The target is a putative addiction module toxin from Protochlamydia.

Target sequence: MKRYKLKFDCDLKKILSKIPKYDGVLLRKRMTLLEEDPRPNGALKLKGQDNSYRIRCGKYRIIYEIKDNELIVLIIDVDSRKDVYKGL

Starting nanobody, numbered sequentially along the chain: QVQLVESGGGLVQPGGSLRLSCAASGSGFSKYPMGWYRQAPGEQRESVASMVDPREIYYADSVKGRFTISRDNAKNTVALQMNSLKPEDTAVYYCHAIRLTPRSADDYWGQGTQVTVSS

Modelled complex:
Amino acid sequence: MKRYKLKFDCDLKKILSKIPKYDGVLLRKRMTLLEEDPRPNGALKLKGQDNSYRIRCGKYRIIYEIKDNELIVLIIDVDSRKDVYKGL
Amino acid sequence: QVQLVESGGGLVQPGGSLRLSCAASGSGFSKYPMGWYRQAPGEQRESVASMVDPREIYYADSVKGRFTISRDNAKNTVALQMNSLKPEDTAVYYCHAIRLTPRSADDYWGQGTQVTVSS
């Protein structure tokens, strides 16, 4: 299996500083696993000309681009899903 | 497949203590990051105390020094000892586990247990 390198096109430190610490730890672990498999189960390819995807981790979504020729996963953004776990 | 069942909630006076317990079923329990979240009426669910492994424990600032998370792998349980309880701690408390692999991220939630701190 090819191994990708994780890179960031966002201010991850600033993003994670606004998120509860444990949620941030889980997000970082999920991002790191993209180095081993950039197209995991549940990855949604976003419409458009770029090779961008979205995955879930808890109540958050990670938006990233896969650069297959360079073996790079580029993290573009993290946003919160509307309270999907409320009422589960 | 993991199933989580919480117990130990109830009504307690300010300054009192409660011990929540979460029984987990299924294999590989010790491999999952686990923790406790809480949700007060009209608010978002928030992390309270979490354990990735015995040396990687996280607490919300509002509960540090009052709450202690522990795990007993022999009994497949995770517990939350809550001391010096305040009315602000009133919420439904949920046990949470997440299985993280390169292929997937699977959340497991308990049904929740009510904690009410009132005079």

All structures and binding outcomes here are computed, and none has been measured.

Binder L100 packs against target K29, R103 bonds to target D37 and N41, and S104 grazes target R30. Do L100Y, R103Y and S104T together weaken or strengthen association?

Result: They greatly weaken predicted binding. No reliable pose emerges. Tyrosine cannot reproduce R103's salt bridge to D37, which may contribute.

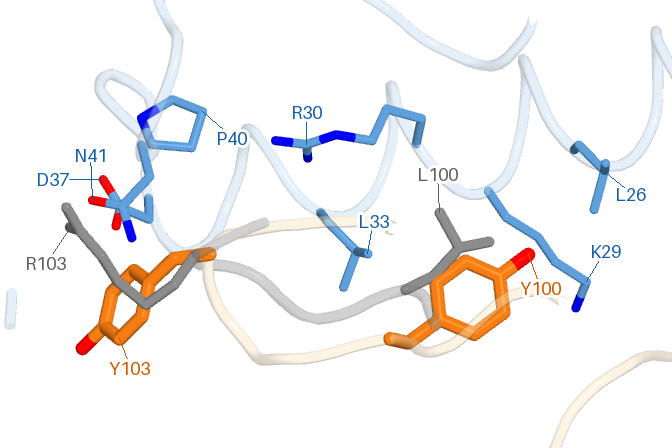
L100Y and R103Y overlaid on the earlier pose near target K29, D37 and N41, with old side chains gray, new ones orange and target residues blue. These views use one predicted model apiece and draw its polar contacts as dashes; only those that persist from model to model count as bonds in the text.

Binder V52 rests on target K29, while T101 brushes target R30 and L33. Is the effect of V52T with T101L on affinity positive, negative or null?

Result: Strongly negative in the prediction. The complex becomes uncertain, so contacts cannot say whether the added hydroxyl or the larger leucine matters.

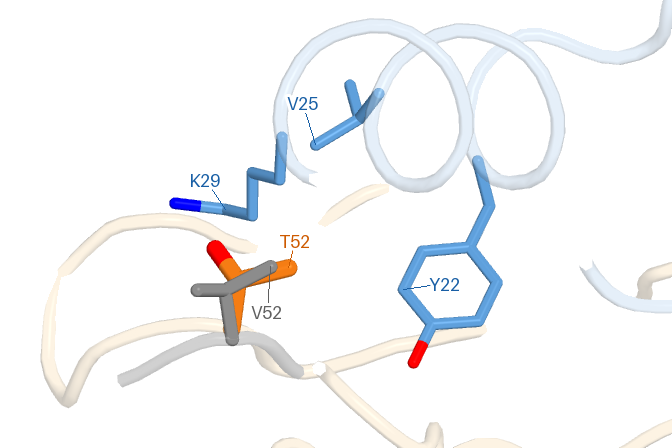
V52T overlaid on the earlier pose near target Y22, V25 and K29.

Binder R103 pairs with target D37, and D107 skims target G58. Does the R103I, D107F variant bind less well than the reference, the best design so far?

Result: Yes, far less well, as modelled. It has no dependable placement. Both edits swap charge for hydrophobic groups, and isoleucine is probably a poor partner for D37 and N41.

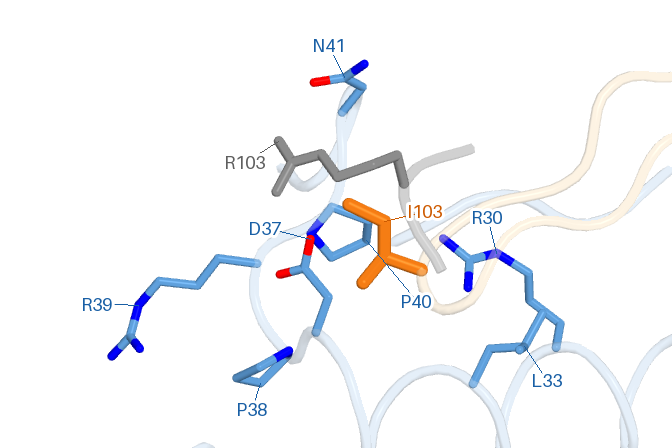
R103I overlaid on the earlier pose near target D37 and N41.

Binder L100 meets target K29, P102 lies against target L33 and E36, and R103 holds target D37. How should L100A, P102D and R103Y together rank?

Result: Far below the reference in predicted binding. The docking is unresolved. Besides removing hydrophobic surface and a cation, the edits put an acid near two target acids, which may repel it.

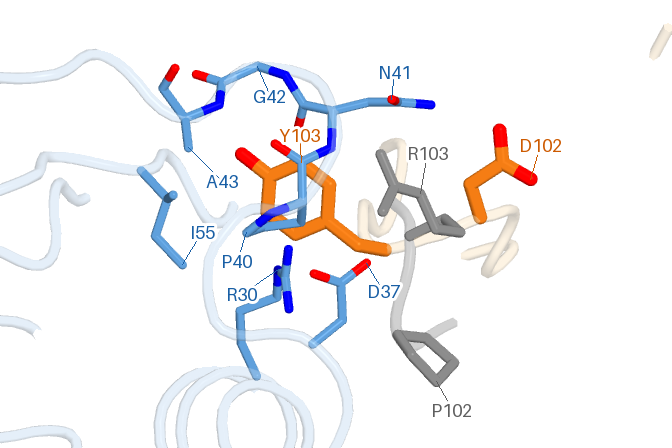
R103Y and P102D overlaid on the earlier pose near target R30, D37 and N41.

Binder S50 sits against target Y22, and H96 just reaches target L26. What's the verdict on S50I with H96R?

Result: Very unfavourable, with much weaker binding expected. No clear pose remains. Either larger side chain could crowd this target helix.

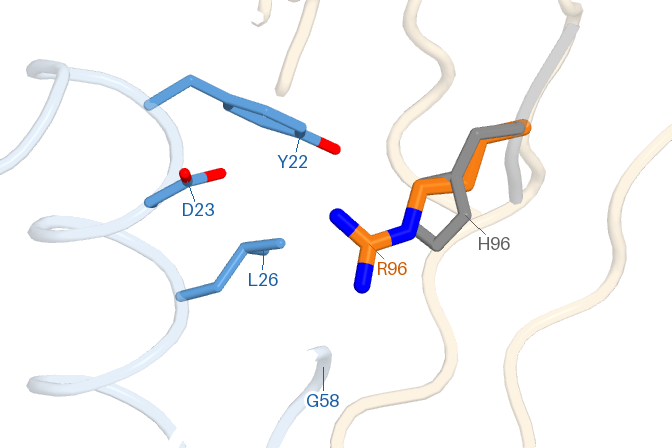
H96R overlaid on the earlier pose near target Y22, D23 and L26.

Binder P102 covers target L33 and E36, while D107 hardly meets target G58. Would P102N with D107T disrupt binding?

Result: Yes, severely, according to the model. The binder cannot be placed with confidence. Proline may both shape the CDR3 loop and suit L33 better than a polar residue does.

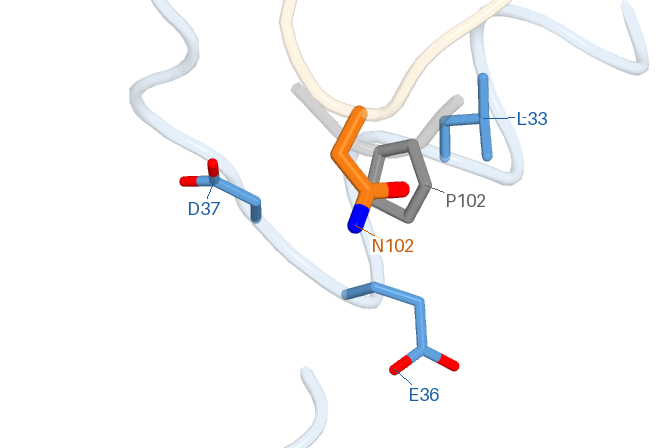
P102N beside target L33, E36 and D37.

Binder R55 has no lasting target contact, and D107 grazes target G58. Do R55S and D107E weaken or strengthen association?

Result: They strengthen it in the prediction, and this variant becomes the reference. The edited positions gain no contacts, although binder V52 now packs on target Y22. The contacts leave the gain largely unexplained.

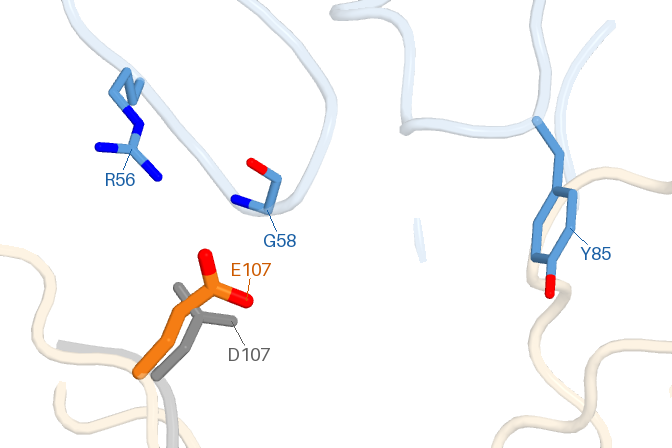
D107E near target R56, G58 and Y85.

Binder V52 touches target Y22 and K29, and Y58 lies across target K21, Y22 and V25. Is the effect of V52T with Y58F positive, negative or null?

Result: Sharply negative for computed affinity. No trustworthy pose is found. Both variants containing V52T fare badly, hinting that this spot favors a nonpolar group, though neither isolates the edit.

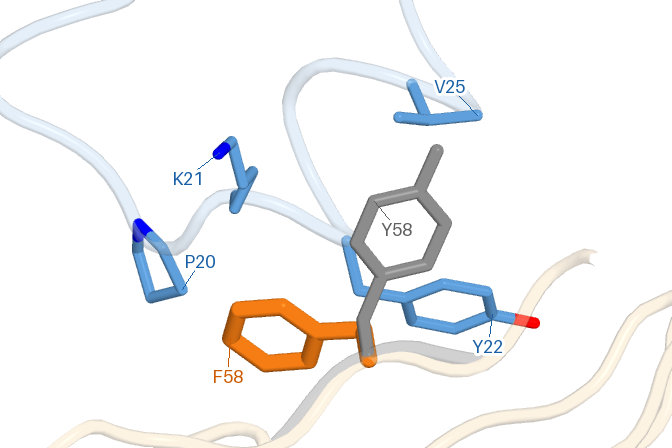
Y58F overlaid on the earlier pose near target K21, Y22 and V25.

Binder K31 makes no steady contact, and P33 packs against target L26. Does the K31D, P33Y variant bind less well than the reference?

Result: No, it is predicted to bind better, and both edits carry forward. Y33 spans target L26 and K29, its ring plausibly covering more of their aliphatic surface. D31 stays uninvolved, while binder R45 reaches target Y85 and L88, and binder W109 reaches Y85.

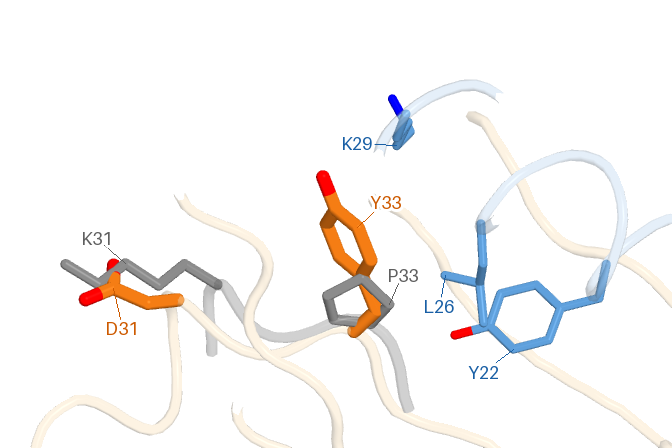
P33Y and K31D with target Y22, L26 and K29.

Binder I98 and L100 both press on target L26, and L100 also meets target K29. How should I98S with L100V rank?

Result: Far below the reference in modelled binding. The pose becomes unreliable. Shortening both side chains probably strips hydrophobic cover from L26.

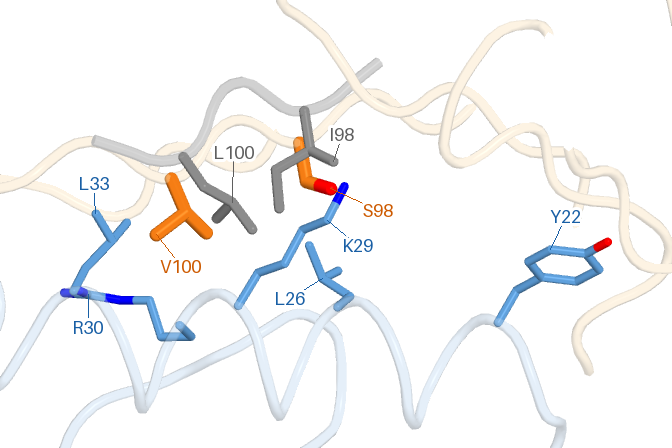
L100V and I98S near target L26, K29 and R30.

Binder D31 and D53 lack steady contacts, and A105 rests on target R30. What's the verdict on D31K, D53S and A105T?

Result: Favourable: predicted binding improves, making this the reference, with K31 restored. T105 hydrogen-bonds to R30, as do the backbones of binder T101 and P102, and L100 packs against it. The hydroxyl may help organize CDR3 around this arginine, though K31 and S53 could contribute without touching the target.

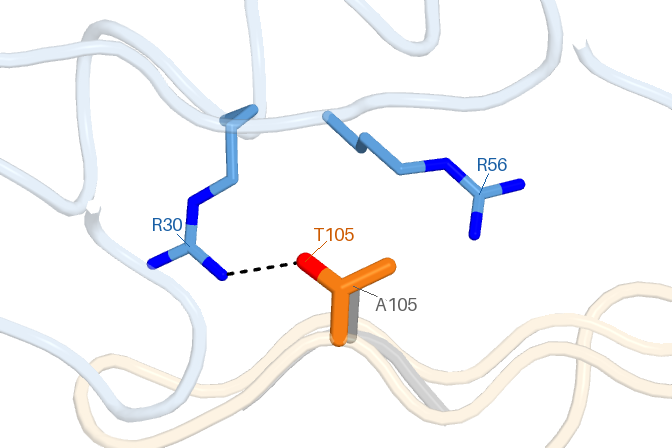
A105T beside target R30 and R56.

Binder Y33 covers target L26 and K29, S55 has no stable contact, and E107 now forms a salt bridge with target R56. Would Y33P, S55R and E107D disrupt binding?

Result: Yes, these reversions weaken predicted binding. P33 touches Y22 and L26 but misses K29, D107 loses the bridge, and binder L100 leaves L26. The longer reach of tyrosine and glutamate likely helps.

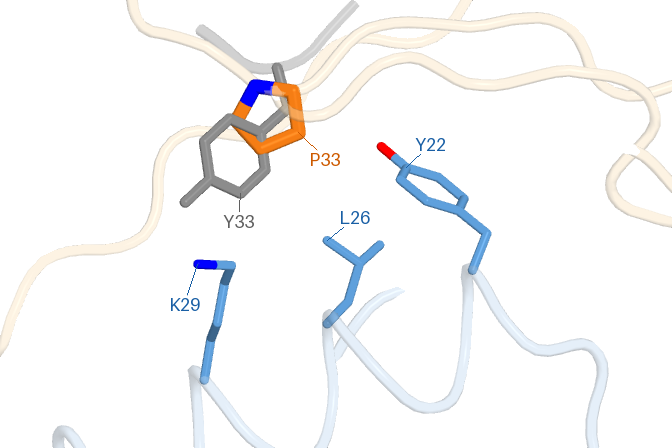
Y33P near target Y22, L26 and K29.

Binder Y33 and L100 share target L26 and K29, with L100 also on target R30. Do Y33T and L100Y weaken or strengthen association?

Result: They weaken it greatly in the model. Y100 adds target L33, but T33 touches only Y22. Binder I98 leaves L26, and binder Y37 loses its hydrogen bond to target D23, suggesting that the redistributed bulk unsettles the fit.

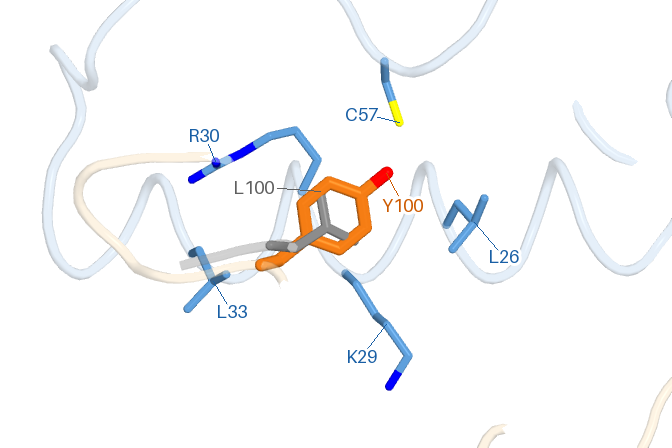
L100Y among target L26, K29, R30 and L33.

Binder S50 adjoins target Y22, and L100 lies on target L26, K29 and R30. Is the effect of S50F with L100E positive, negative or null?

Result: Negative for expected affinity. F50 reaches Y22 and L26, while E100 forms a salt bridge with R30 but gives up L26. Binder Y37 loses D23 and Y33 loses K29, so the new contacts apparently cannot repay the disturbance.

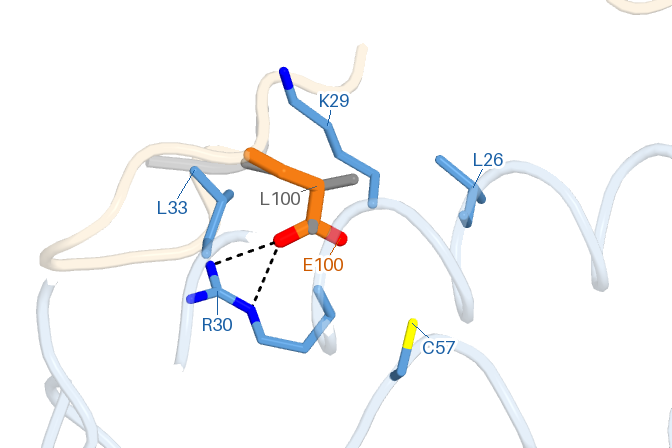
L100E among target L26, K29, R30 and L33.

Binder I98 touches target L26, S104 makes a backbone hydrogen bond to target R30, and E107 pairs with target R56. Does the I98F, S104P, E107K variant bind less well than the reference?

Result: Yes, much less well by prediction. No convincing pose survives. Lysine may repel R56, proline may distort the loop, and phenylalanine may crowd L26.

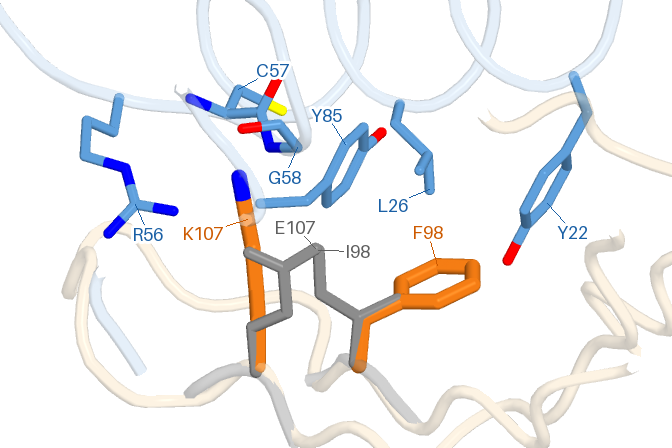
I98F and E107K overlaid on the earlier pose near target L26 and R56.

Binder S50 contacts target Y22, and I98 contacts target L26. How should S50V with I98W rank?

Result: Far below the reference in computed binding. Both positions keep their partners, and binder E56 gains a salt bridge with target K29. However, the Y37 bond to target D23 disappears, perhaps because added bulk shifts the binder.

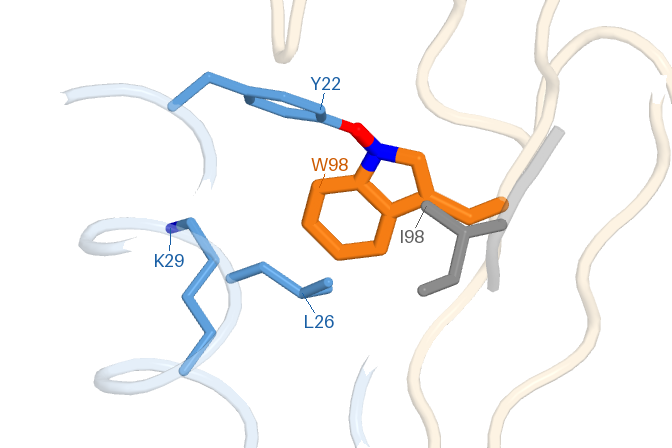
I98W near target Y22, L26 and K29.

Binder S50 and Y58 both meet target Y22, and Y58 extends to target K21 and V25. What's the verdict on S50I with Y58F?

Result: Unfavourable, with weaker predicted binding. Both keep their contacts, but binder Y37 loses target Y22 and D23, and Y33 loses K29. Every confidently placed variant that enlarges S50 lacks the D23 bond, suggesting limited room there.

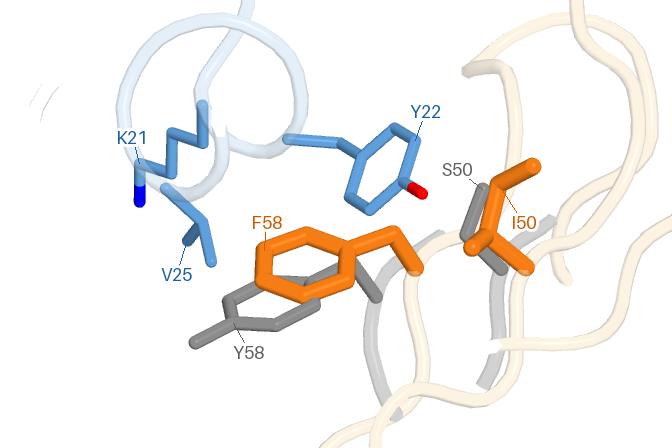
Y58F and S50I beside target K21, Y22 and V25.

Binder E56 brushes target V25, Y58 covers target K21, Y22 and V25, and I98 rests on target L26. Would E56D, Y58N and I98L disrupt binding?

Result: Yes, heavily, in the prediction. D56 and L98 keep similar contacts, but N58 only skims K21 and Y22, and binder L100 loses target L26 and R30. Losing the broad aromatic ring is a plausible contributor.

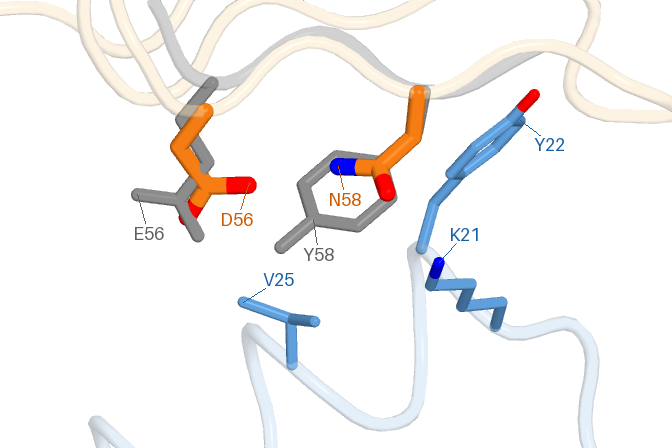
Y58N and E56D near target K21, Y22 and V25.

The best design overall carries P33Y, D53S, R55S, A105T and D107E. It has a confidently modelled interface and far better predicted binding than the start.

Final sequence: QVQLVESGGGLVQPGGSLRLSCAASGSGFSKYYMGWYRQAPGEQRESVASMVSPSEIYYADSVKGRFTISRDNAKNTVALQMNSLKPEDTAVYYCHAIRLTPRSTDEYWGQGTQVTVSS

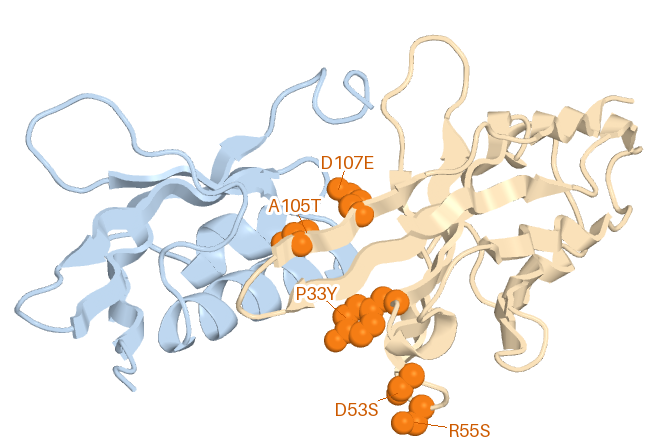
The final complex, with the target pale blue, the binder pale orange and side chains that differ from the start as orange spheres.

What does this target want from a binder? Along its helix from K21 to R30, the predictions favor close-fitting aromatic and aliphatic cover: binder Y58 over K21, Y22 and V25, Y33 over L26 and K29, and I98 and L100 on L26. A small S50 appears to leave binder Y37 free to bond to target D23.

Further along, they favor hydrogen bonds to target R30 from T105 and the CDR3 backbone, with P102 against target L33 and E36. Complementary charges complete the fit, binder R103 with target D37 and binder E107 with target R56, while framework R45 and W109 rest on target Y85.

The predictions discourage enlarging binder position 50, replacing I98, L100, P102 or R103, making V52 polar, and removing the ring at 33 or 58 or the acid at 107. Because every variant combines edits, these single-position preferences remain inferences.